Reading a nanobody's interface with Peptidase S1

A tryptophan, bearing the largest of the standard side chains, sits in a loop of the target, Peptidase S1 from Halomonas. The binding site combines such loops with strands carrying serine, tyrosine and aspartate. The binder is a 118-residue nanobody.

Target, possibly one domain of the protein: MVAIQGKQGRHAWMGALVGAGLMLVGVSGAQANDLNWQATPTYGSVSLSSGFMPDPHQVSLSAGGSTQVTSSLGSGCAGYVHGGAPDVDLYYDAGSLPLHIYVESQTDTTLVINAPDGRWYCNDDAIGLDPMVSFPKAQSGMYNIWVGVWGSSDLRSATLNFTEITPR

Starting nanobody: EVQLQASGGGLVQPGGSLRLSCAASGITSPLKFPSWYRQAPGKQREVVATIILNGRTTYQDSVEGRFTISRDMAKNTVYLQMNSLKPEDTAVYFCNALSSDSYDDHYWGQGTQVTVSS

In silico complex, binder last:
Amino acid sequence: MVAIQGKQGRHAWMGALVGAGLMLVGVSGAQANDLNWQATPTYGSVSLSSGFMPDPHQVSLSAGGSTQVTSSLGSGCAGYVHGGAPDVDLYYDAGSLPLHIYVESQTDTTLVINAPDGRWYCNDDAIGLDPMVSFPKAQSGMYNIWVGVWGSSDLRSATLNFTEITPR
Amino acid sequence: EVQLQASGGGLVQPGGSLRLSCAASGITSPLKFPSWYRQAPGKQREVVATIILNGRTTYQDSVEGRFTISRDMAKNTVYLQMNSLKPEDTAVYFCNALSSDSYDDHYWGQGTQVTVSS
Repeated sequence: MVAIQGKQGRHAWMGALVGAGLMLVGVSGAQANDLNWQATPTYGSVSLSSGFMPDPHQVSLSAGGSTQVTSSLGSGCAGYVHGGAPDVDLYYDAGSLPLHIYVESQTDTTLVINAPDGRWYCNDDAIGLDPMVSFPKAQSGMYNIWVGVWGSSDLRSATLNFTEITPR
Repeated sequence: EVQLQASGGGLVQPGGSLRLSCAASGITSPLKFPSWYRQAPGKQREVVATIILNGRTTYQDSVEGRFTISRDMAKNTVYLQMNSLKPEDTAVYFCNALSSDSYDDHYWGQGTQVTVSS
């Protein structure tokens, strides 16, 4: 059985093999395909180079959406996001400093990030804490970022922060 | 409106070589962060190579030493020279960049299939 879980934003994904016969697209990883990393990010793209100013770089957004993220995507992944597009794409030119990505909101938000290596990095920290994902040895490239809401599909105001200064 | 179109894929034997091209249209300014990505069936996309600020290049560990990203500024084209190809390099290859005129990354053209099999 082959599961096809295509989100067809600007672009259709078809896995093709050489030869004739039944060419079915979409093998393992179907749940990850519900988050459309190729779509134009709802709140735009940010380009930052290590040493950027101002630090933190901030983006205001509405967190949430109707797509439920679960731990099947990755450790710490949770919440409701807009699966049709990332909230923000970060294009980062990394240096030697760590990169921290965190969310500030009056509500319980979650953070879901697809890094340049295609891995998912998530955080849904305890009630009262802002979620943060840290990259001590950040890769240069595109990061697709979703900011979710814990426990409901309601939309909530939030600020997404990028910093190379360890928050405390 | 920026459009990127990857080409140059094909079927090759292990140890073979291919050269991919990514032609940009709808832009007169140099691309920022021109990159090659790949995605195998059922897997997430991953970055392969990037030209970062100052023209330096970065590579995924598994391709460093085998792949070379380059660009031709006059043709507004980005290349990926792929040597010593392995079966695990089998994927659809895509290019992506930011426009110098805006920070929109709307245009992921169709990718080009690379298949490495004996």

All structures and binding outcomes here come from computation, not from experiment. Numbering runs straight along each chain, without an antibody scheme. Residues belong to the binder unless identified as the target's. Each mutant is compared with the template, the best design so far, which is initially the starting nanobody.

Problem. What follows from changing Asn96 to Ile in CDR3?

Solution. Predicted affinity is about the same, so the template stays. Asn96 hydrogen-bonds to the target's Tyr91, whereas the nonpolar Ile rests against the target's Trp37 and Met142. The binder shifts and Trp108 loses those same partners, so the new packing may merely replace the old.

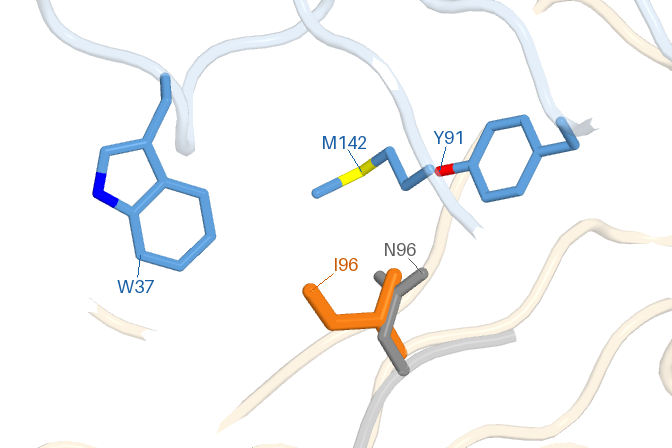
Asn96 to Ile near the target's Trp37, Tyr91 and Met142, with the old side chain gray, the new one orange and target residues blue. Each close-up shows one of several predicted models, with close polar atoms joined by dashes; the text counts only contacts that most of the models share.

Problem. How does Lys32 to Tyr, in CDR1, affect binding?

Solution. It is expected to hurt, and is dropped. Lys32 only grazes the target's Ser47, and with Tyr the complex cannot be placed reliably. A rigid ring may fit poorly here, though no contact establishes this.

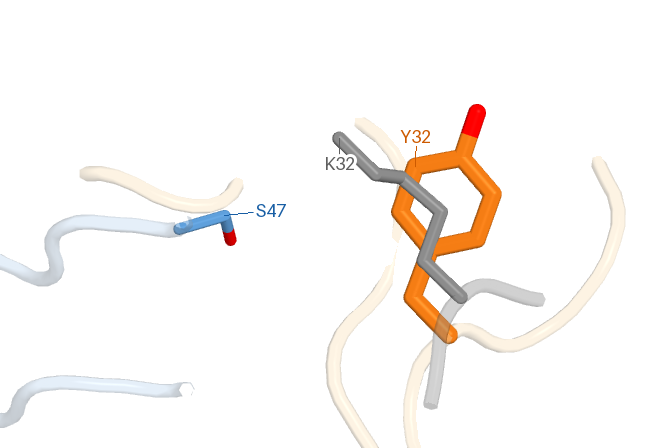
Lys32 to Tyr beside the target's Ser47.

Problem. What happens with Leu53 to Glu in CDR2 and Leu98 to Val in CDR3?

Solution. Predicted affinity is lower, and neither is kept. Leu53 brushes the target's Ser49 and Asp93, while Leu98 lies against the target's Tyr91. The mutant's placement is uncertain. Glu might repel the aspartate, or the shorter Val might fall short of the tyrosine.

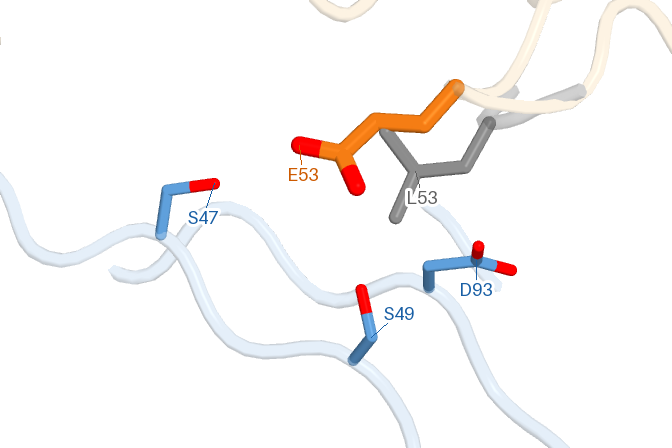
Leu53 to Glu, with the mutant overlaid on the template's pose, near the target's Ser47, Ser49 and Asp93.

Problem. Within CDR2, what comes of Ile52 to Thr with Arg56 to Ser?

Solution. Predicted affinity is higher, and this mutant becomes the template. Ile52 lies against the target's Asp93, and Thr keeps that contact while adding a hydrogen bond. Arg56's salt bridge to the same aspartate disappears, Ser finds no lasting partner, and the binder shifts. A small hydroxyl may suit this carboxylate, but neither mutation can be credited alone.

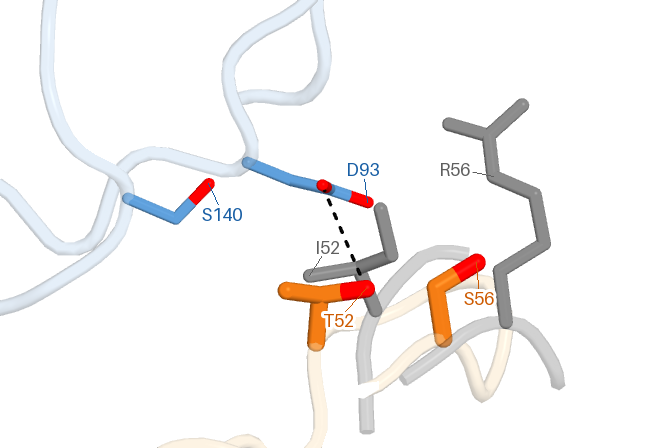
Ile52 to Thr and Arg56 to Ser, with the target's Asp93 and Ser140.

Problem. What is the effect of Tyr107 to Asn in CDR3?

Solution. Predicted affinity is essentially unchanged, and Tyr stays. Neither side chain engages the target consistently, which probably explains why the ring is dispensable.

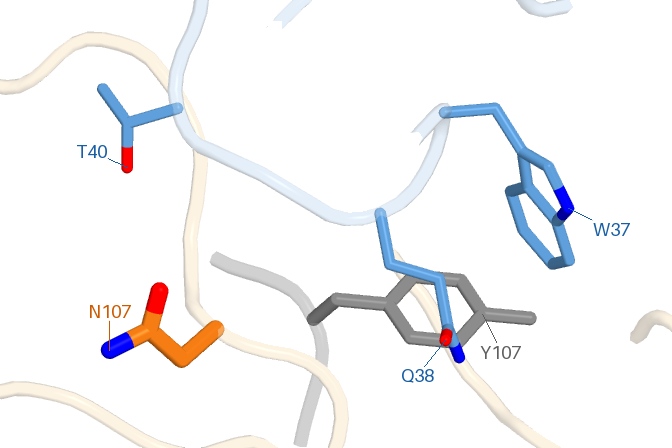
Tyr107 to Asn, with the target's Trp37, Gln38 and Thr40.

Problem. How does CDR2 respond to Leu53 to His and Thr58 to Tyr?

Solution. The pair is expected neither to help nor to hurt, and is not retained. Both original residues make only glancing contact. In a shifted pose, His53 meets the target's Ser47, Leu48 and Asp93 and hydrogen-bonds to its Ser49. Tyr58 bonds to the target's Gln139 and leans on its Ser140. Added contacts need not mean tighter predicted binding, perhaps because polar groups must first shed water.

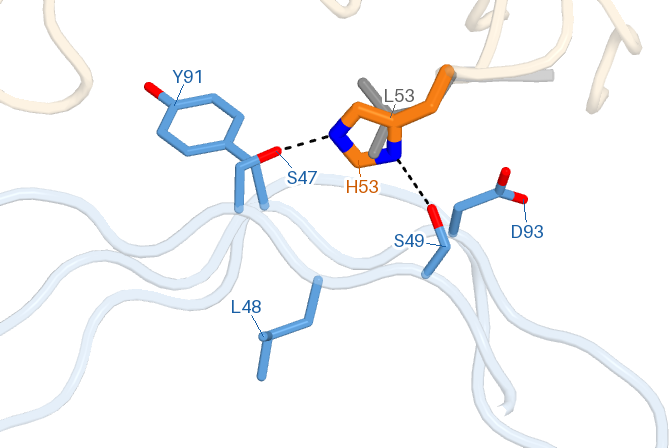
Leu53 to His among the target's Ser47, Leu48, Ser49, Tyr91 and Asp93.

Problem. What do Leu98 to Met and Asp105 to Leu do in CDR3?

Solution. They leave predicted affinity about level, so the template stands. The flexible Met preserves Leu98's contact with the target's Tyr91 and also reaches its Ser47. Leu105 gives up the aspartate's faint contacts with the target's Thr40, Pro41 and Ser45. Nearby, Asp104 meets the target's Gly44 and His106 bonds to its Asp89, without evident net benefit.

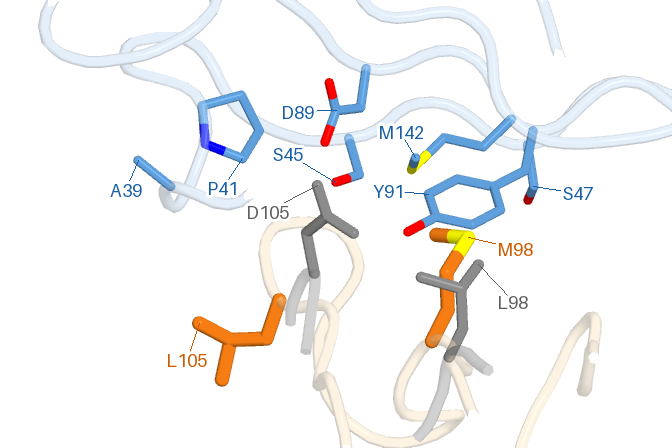
Leu98 to Met and Asp105 to Leu, with target residues including Pro41, Ser45, Ser47, Asp89 and Tyr91.

Problem. What results from Phe33 to Leu in CDR1 plus Thr52 to Ala in CDR2?

Solution. Predicted affinity is far lower, and both are discarded. Phe33 covers the target's Tyr91, Tyr92, Asp93 and Gly141, while Thr52 hydrogen-bonds to that aspartate. The mutant has no dependable binding geometry. Losing the flat ring, the hydroxyl or both could be responsible.

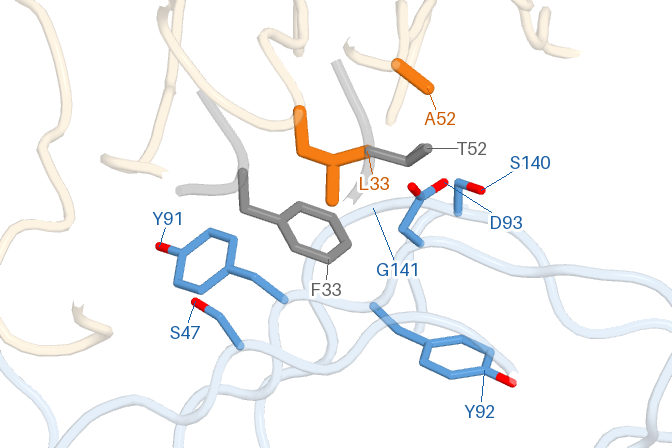
Phe33 to Leu and Thr52 to Ala, with target residues including Tyr91, Tyr92, Asp93 and Gly141.

Problem. How does Phe33 to Ile in CDR1 fare alongside Leu53 to Tyr in CDR2?

Solution. This is expected to hurt greatly, and the template stays. No reliable complex emerges. The branched Ile may be a poor substitute for Phe over the target's Tyr91 to Asp93, but Tyr53 also adds bulk where Leu skims the target's Ser47 to Ser49.

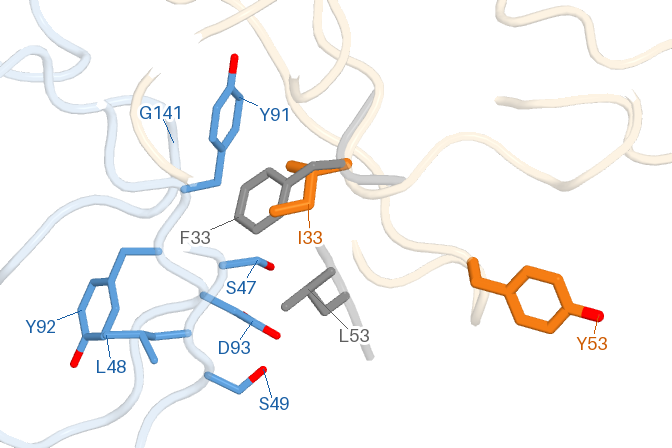
Phe33 to Ile and Leu53 to Tyr, overlaid on the template's pose, with the target's Ser47 to Ser49, Tyr91 to Asp93 and Gly141.

Problem. In CDR3, what follows from Asn96 to Leu with Tyr103 to Asn?

Solution. Predicted affinity hardly moves, and neither is adopted. Leu96 exchanges a hydrogen bond to the target's Tyr91 for packing against that ring and the target's Met142, while His106 picks up a bond to the tyrosine. Asn103 forms backbone hydrogen bonds with the target's Ser45, which Tyr103 scarcely reaches. Position 96 again appears to tolerate an aliphatic side chain.

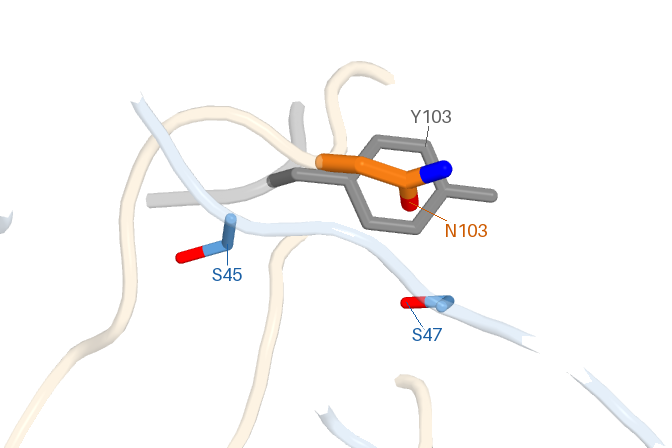
Tyr103 to Asn beside the target's Ser45 and Ser47.

Problem. What does Leu53 to Tyr do by itself?

Solution. It lowers predicted affinity and is set aside. Leu's light contact with the target's Ser47 to Ser49 and Asp93 gives way to an uncertain pose. Since the smaller His was tolerated in a pair, Tyr may be too large. The steeper drop with Ile33 suggests that replacing Phe33 has its own cost.

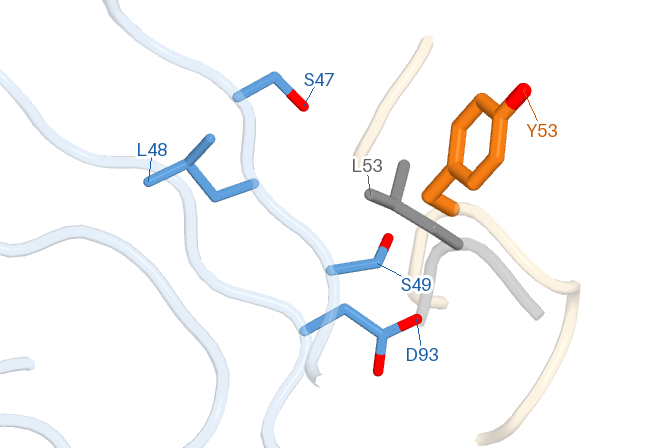
Leu53 to Tyr near the target's Ser47, Leu48, Ser49 and Asp93.

Problem. What is the outcome of Tyr103 to Met in CDR3?

Solution. The mutation is expected to help, and joins the template. Where Tyr grazes the target's Ser45, Met103 makes backbone hydrogen bonds with it and lays its side chain against the target's Ser47. Asn103 made similar bonds in a neutral pair, so Met's additional packing may be the difference.

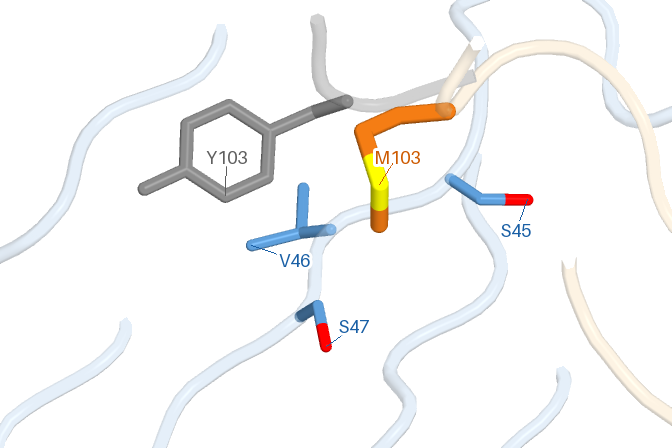
Tyr103 to Met along the target's Ser45, Val46 and Ser47.

Problem. What comes of Lys32 to Ser in CDR1 with Thr58 to Ser in CDR2?

Solution. Predicted affinity is higher, and both are carried forward. Ser32 abandons lysine's marginal contact with the target's Ser47, while Ser58 hydrogen-bonds to the target's Ser140, which Thr only brushes. The binder shifts, losing Thr52's bond to the target's Asp93 and Leu53's contact with its Ser47. Smaller side chains may allow better seating, though their separate effects are unknown.

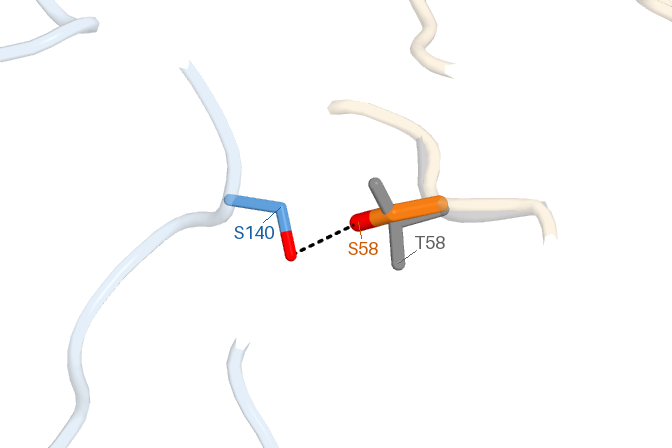
Thr58 to Ser beside the target's Ser140, with the old binder overlaid on the new pose.

Problem. How do Asp104 to Leu and His106 to Lys, both in CDR3, affect binding?

Solution. Predicted affinity is far higher, making this the new template. His106 rests against the target's Thr40 and Pro41. Lys instead forms a salt bridge with the target's Asp89 and hydrogen-bonds to the backbone of its Trp37, Gln38 and Ala39, a natural setting for an ammonium group. Leu104 settles against the target's Ser45, which Asp hardly contacts. As the binder shifts, Leu98 also reaches that serine and Met103 leaves the target's Ser47. The lysine network is a plausible cause, but is not tested alone.

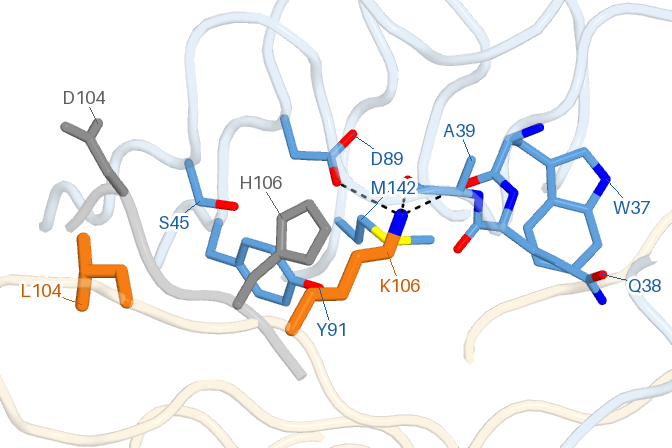
His106 to Lys and Asp104 to Leu, with target residues including Trp37, Gln38, Ala39, Ser45 and Asp89.

Problem. What happens with Ser56 to Asn in CDR2 and Leu104 to Gln in CDR3?

Solution. They are expected to hurt badly and are rejected. In this template Ser56 hydrogen-bonds to the target's Asp93, which Asn only skims. Gln104 trades Leu's packing against the target's Ser45 for a bond to its Ser47. Framework Arg45 and Lys106 also lose bonds to the target's backbone at Ala115 and Gln38 respectively, suggesting a wider loosening.

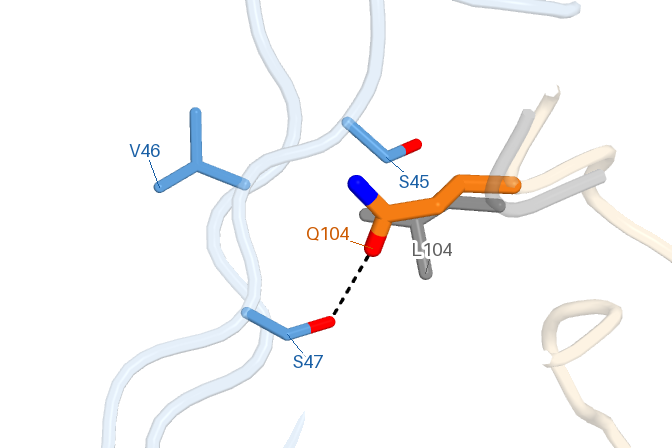
Leu104 to Gln along the target's Ser45, Val46 and Ser47.

Problem. What do Leu98 to Glu and Leu104 to Ile do in CDR3?

Solution. Predicted affinity is much lower, so both leucines stay. Glu98 still touches the target's Tyr91 but hydrogen-bonds to its Ser45 instead of packing there, and Ile104 moves from that serine to the target's Thr40. The shifted binder gains contacts at Ser58 and Lys106, but Asn96 loses its packing against the tyrosine, and Arg45 and Lys106 lose the same backbone bonds as before. Burying a charge or changing the branching may unsettle the loop.

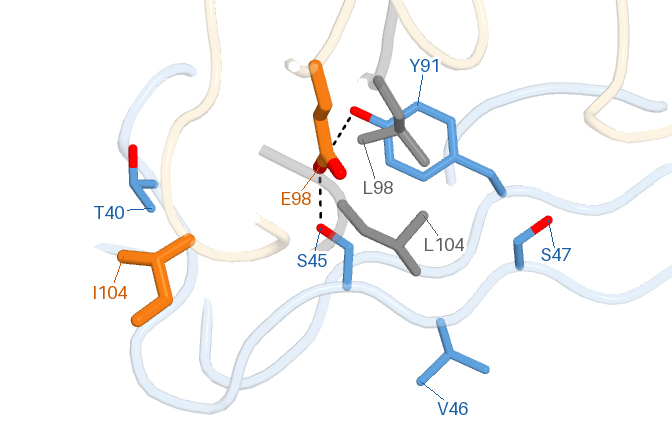
Leu98 to Glu and Leu104 to Ile, with the target's Thr40, Ser45 to Ser47 and Tyr91.

Problem. What results from Phe33 to Tyr in CDR1 with Lys106 to Arg in CDR3?

Solution. Predicted affinity falls sharply, and neither is kept. Although both changes are conservative, the complex cannot be modelled with confidence. Tyr's hydroxyl may crowd the target's Tyr91 to Asp93 patch, or Arg's broad guanidinium may not fit lysine's place between the target's Asp89 and loop backbone.

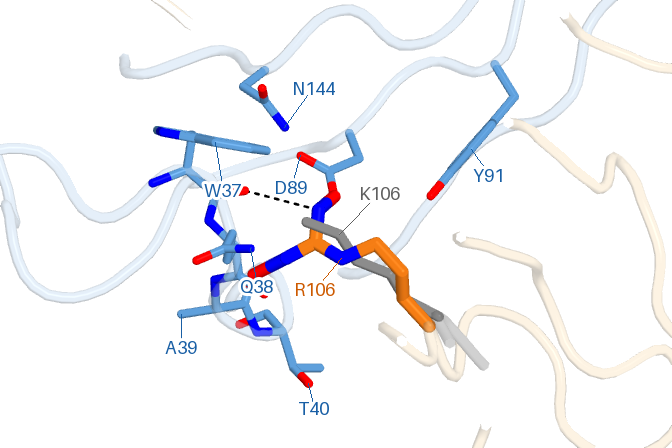
Lys106 to Arg, with target residues including Trp37, Gln38, Ala39 and Asp89.

Problem. How does Ser58 to Thr in CDR2 fare with Ser102 to Pro in CDR3?

Solution. The pair is expected to hurt severely, and the template stays. Ser58 now only grazes the target's Ser140, whereas Thr bonds to that residue's backbone and touches the target's Gln139. Position 102 has no stable contact either way. The binder shifts, and Thr52 and Asn54 gain bonds to the target's Asp93. However, framework Tyr37, Gln44 and Arg45 lose links to the target's Met142, Gly118 and Asn114 respectively, though Tyr37 gains contact with the target's Trp37. Proline's rigidity or threonine's methyl may pull the framework out of place.

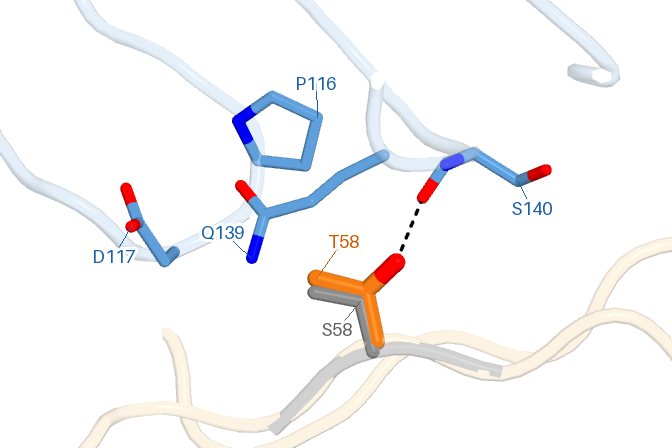
Ser58 to Thr near the target's Pro116, Asp117, Gln139 and Ser140, with the old binder overlaid on the new pose.

The best design carries Ser32, Thr52, Ser56, Ser58, Met103, Leu104 and Lys106. Its predicted affinity is far higher than the starting nanobody's, and its interface is modelled with confidence.

Final nanobody: EVQLQASGGGLVQPGGSLRLSCAASGITSPLSFPSWYRQAPGKQREVVATITLNGSTSYQDSVEGRFTISRDMAKNTVYLQMNSLKPEDTAVYFCNALSSDSMLDKYWGQGTQVTVSS

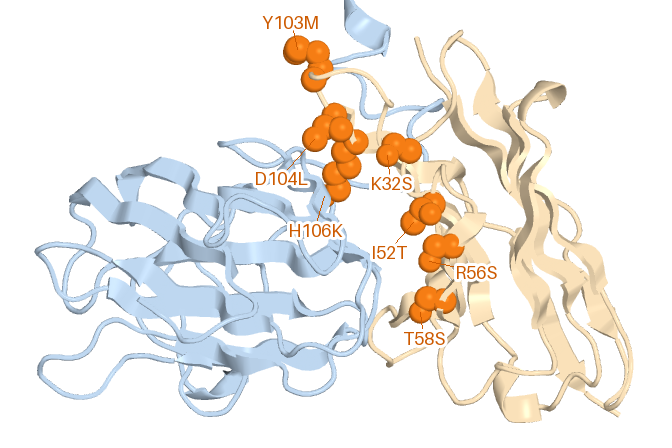
The final complex, with the target pale blue, the binder pale orange and side chains that differ from the start as orange spheres.

The predictions favor Phe33 over the target's Tyr91 to Asp93, Lys106 between the target's Asp89 and the backbone of its Trp37 to Ala39, and leucines at 98 and 104 against the target's Ser45. They favor small hydroxyl side chains at 52 and 56 beside the target's Asp93, serines at 32 and 58, and Met at 103. Most of these preferences rest on paired mutations. The framework, never mutated, also carries much of the interface: Arg45, Phe94 and Trp108 meet the target's Trp37, and Gln44 to Val47 run along its Asn114 to Gly118.

Positions 96 and 107 appear tolerant. The predictions disfavor Tyr at 32 or 53, and every tested combination that replaces Phe33, Lys106 or Leu104 or puts Glu at 53 or 98. They also caution against gaining CDR contacts at the expense of the framework's hold on the target.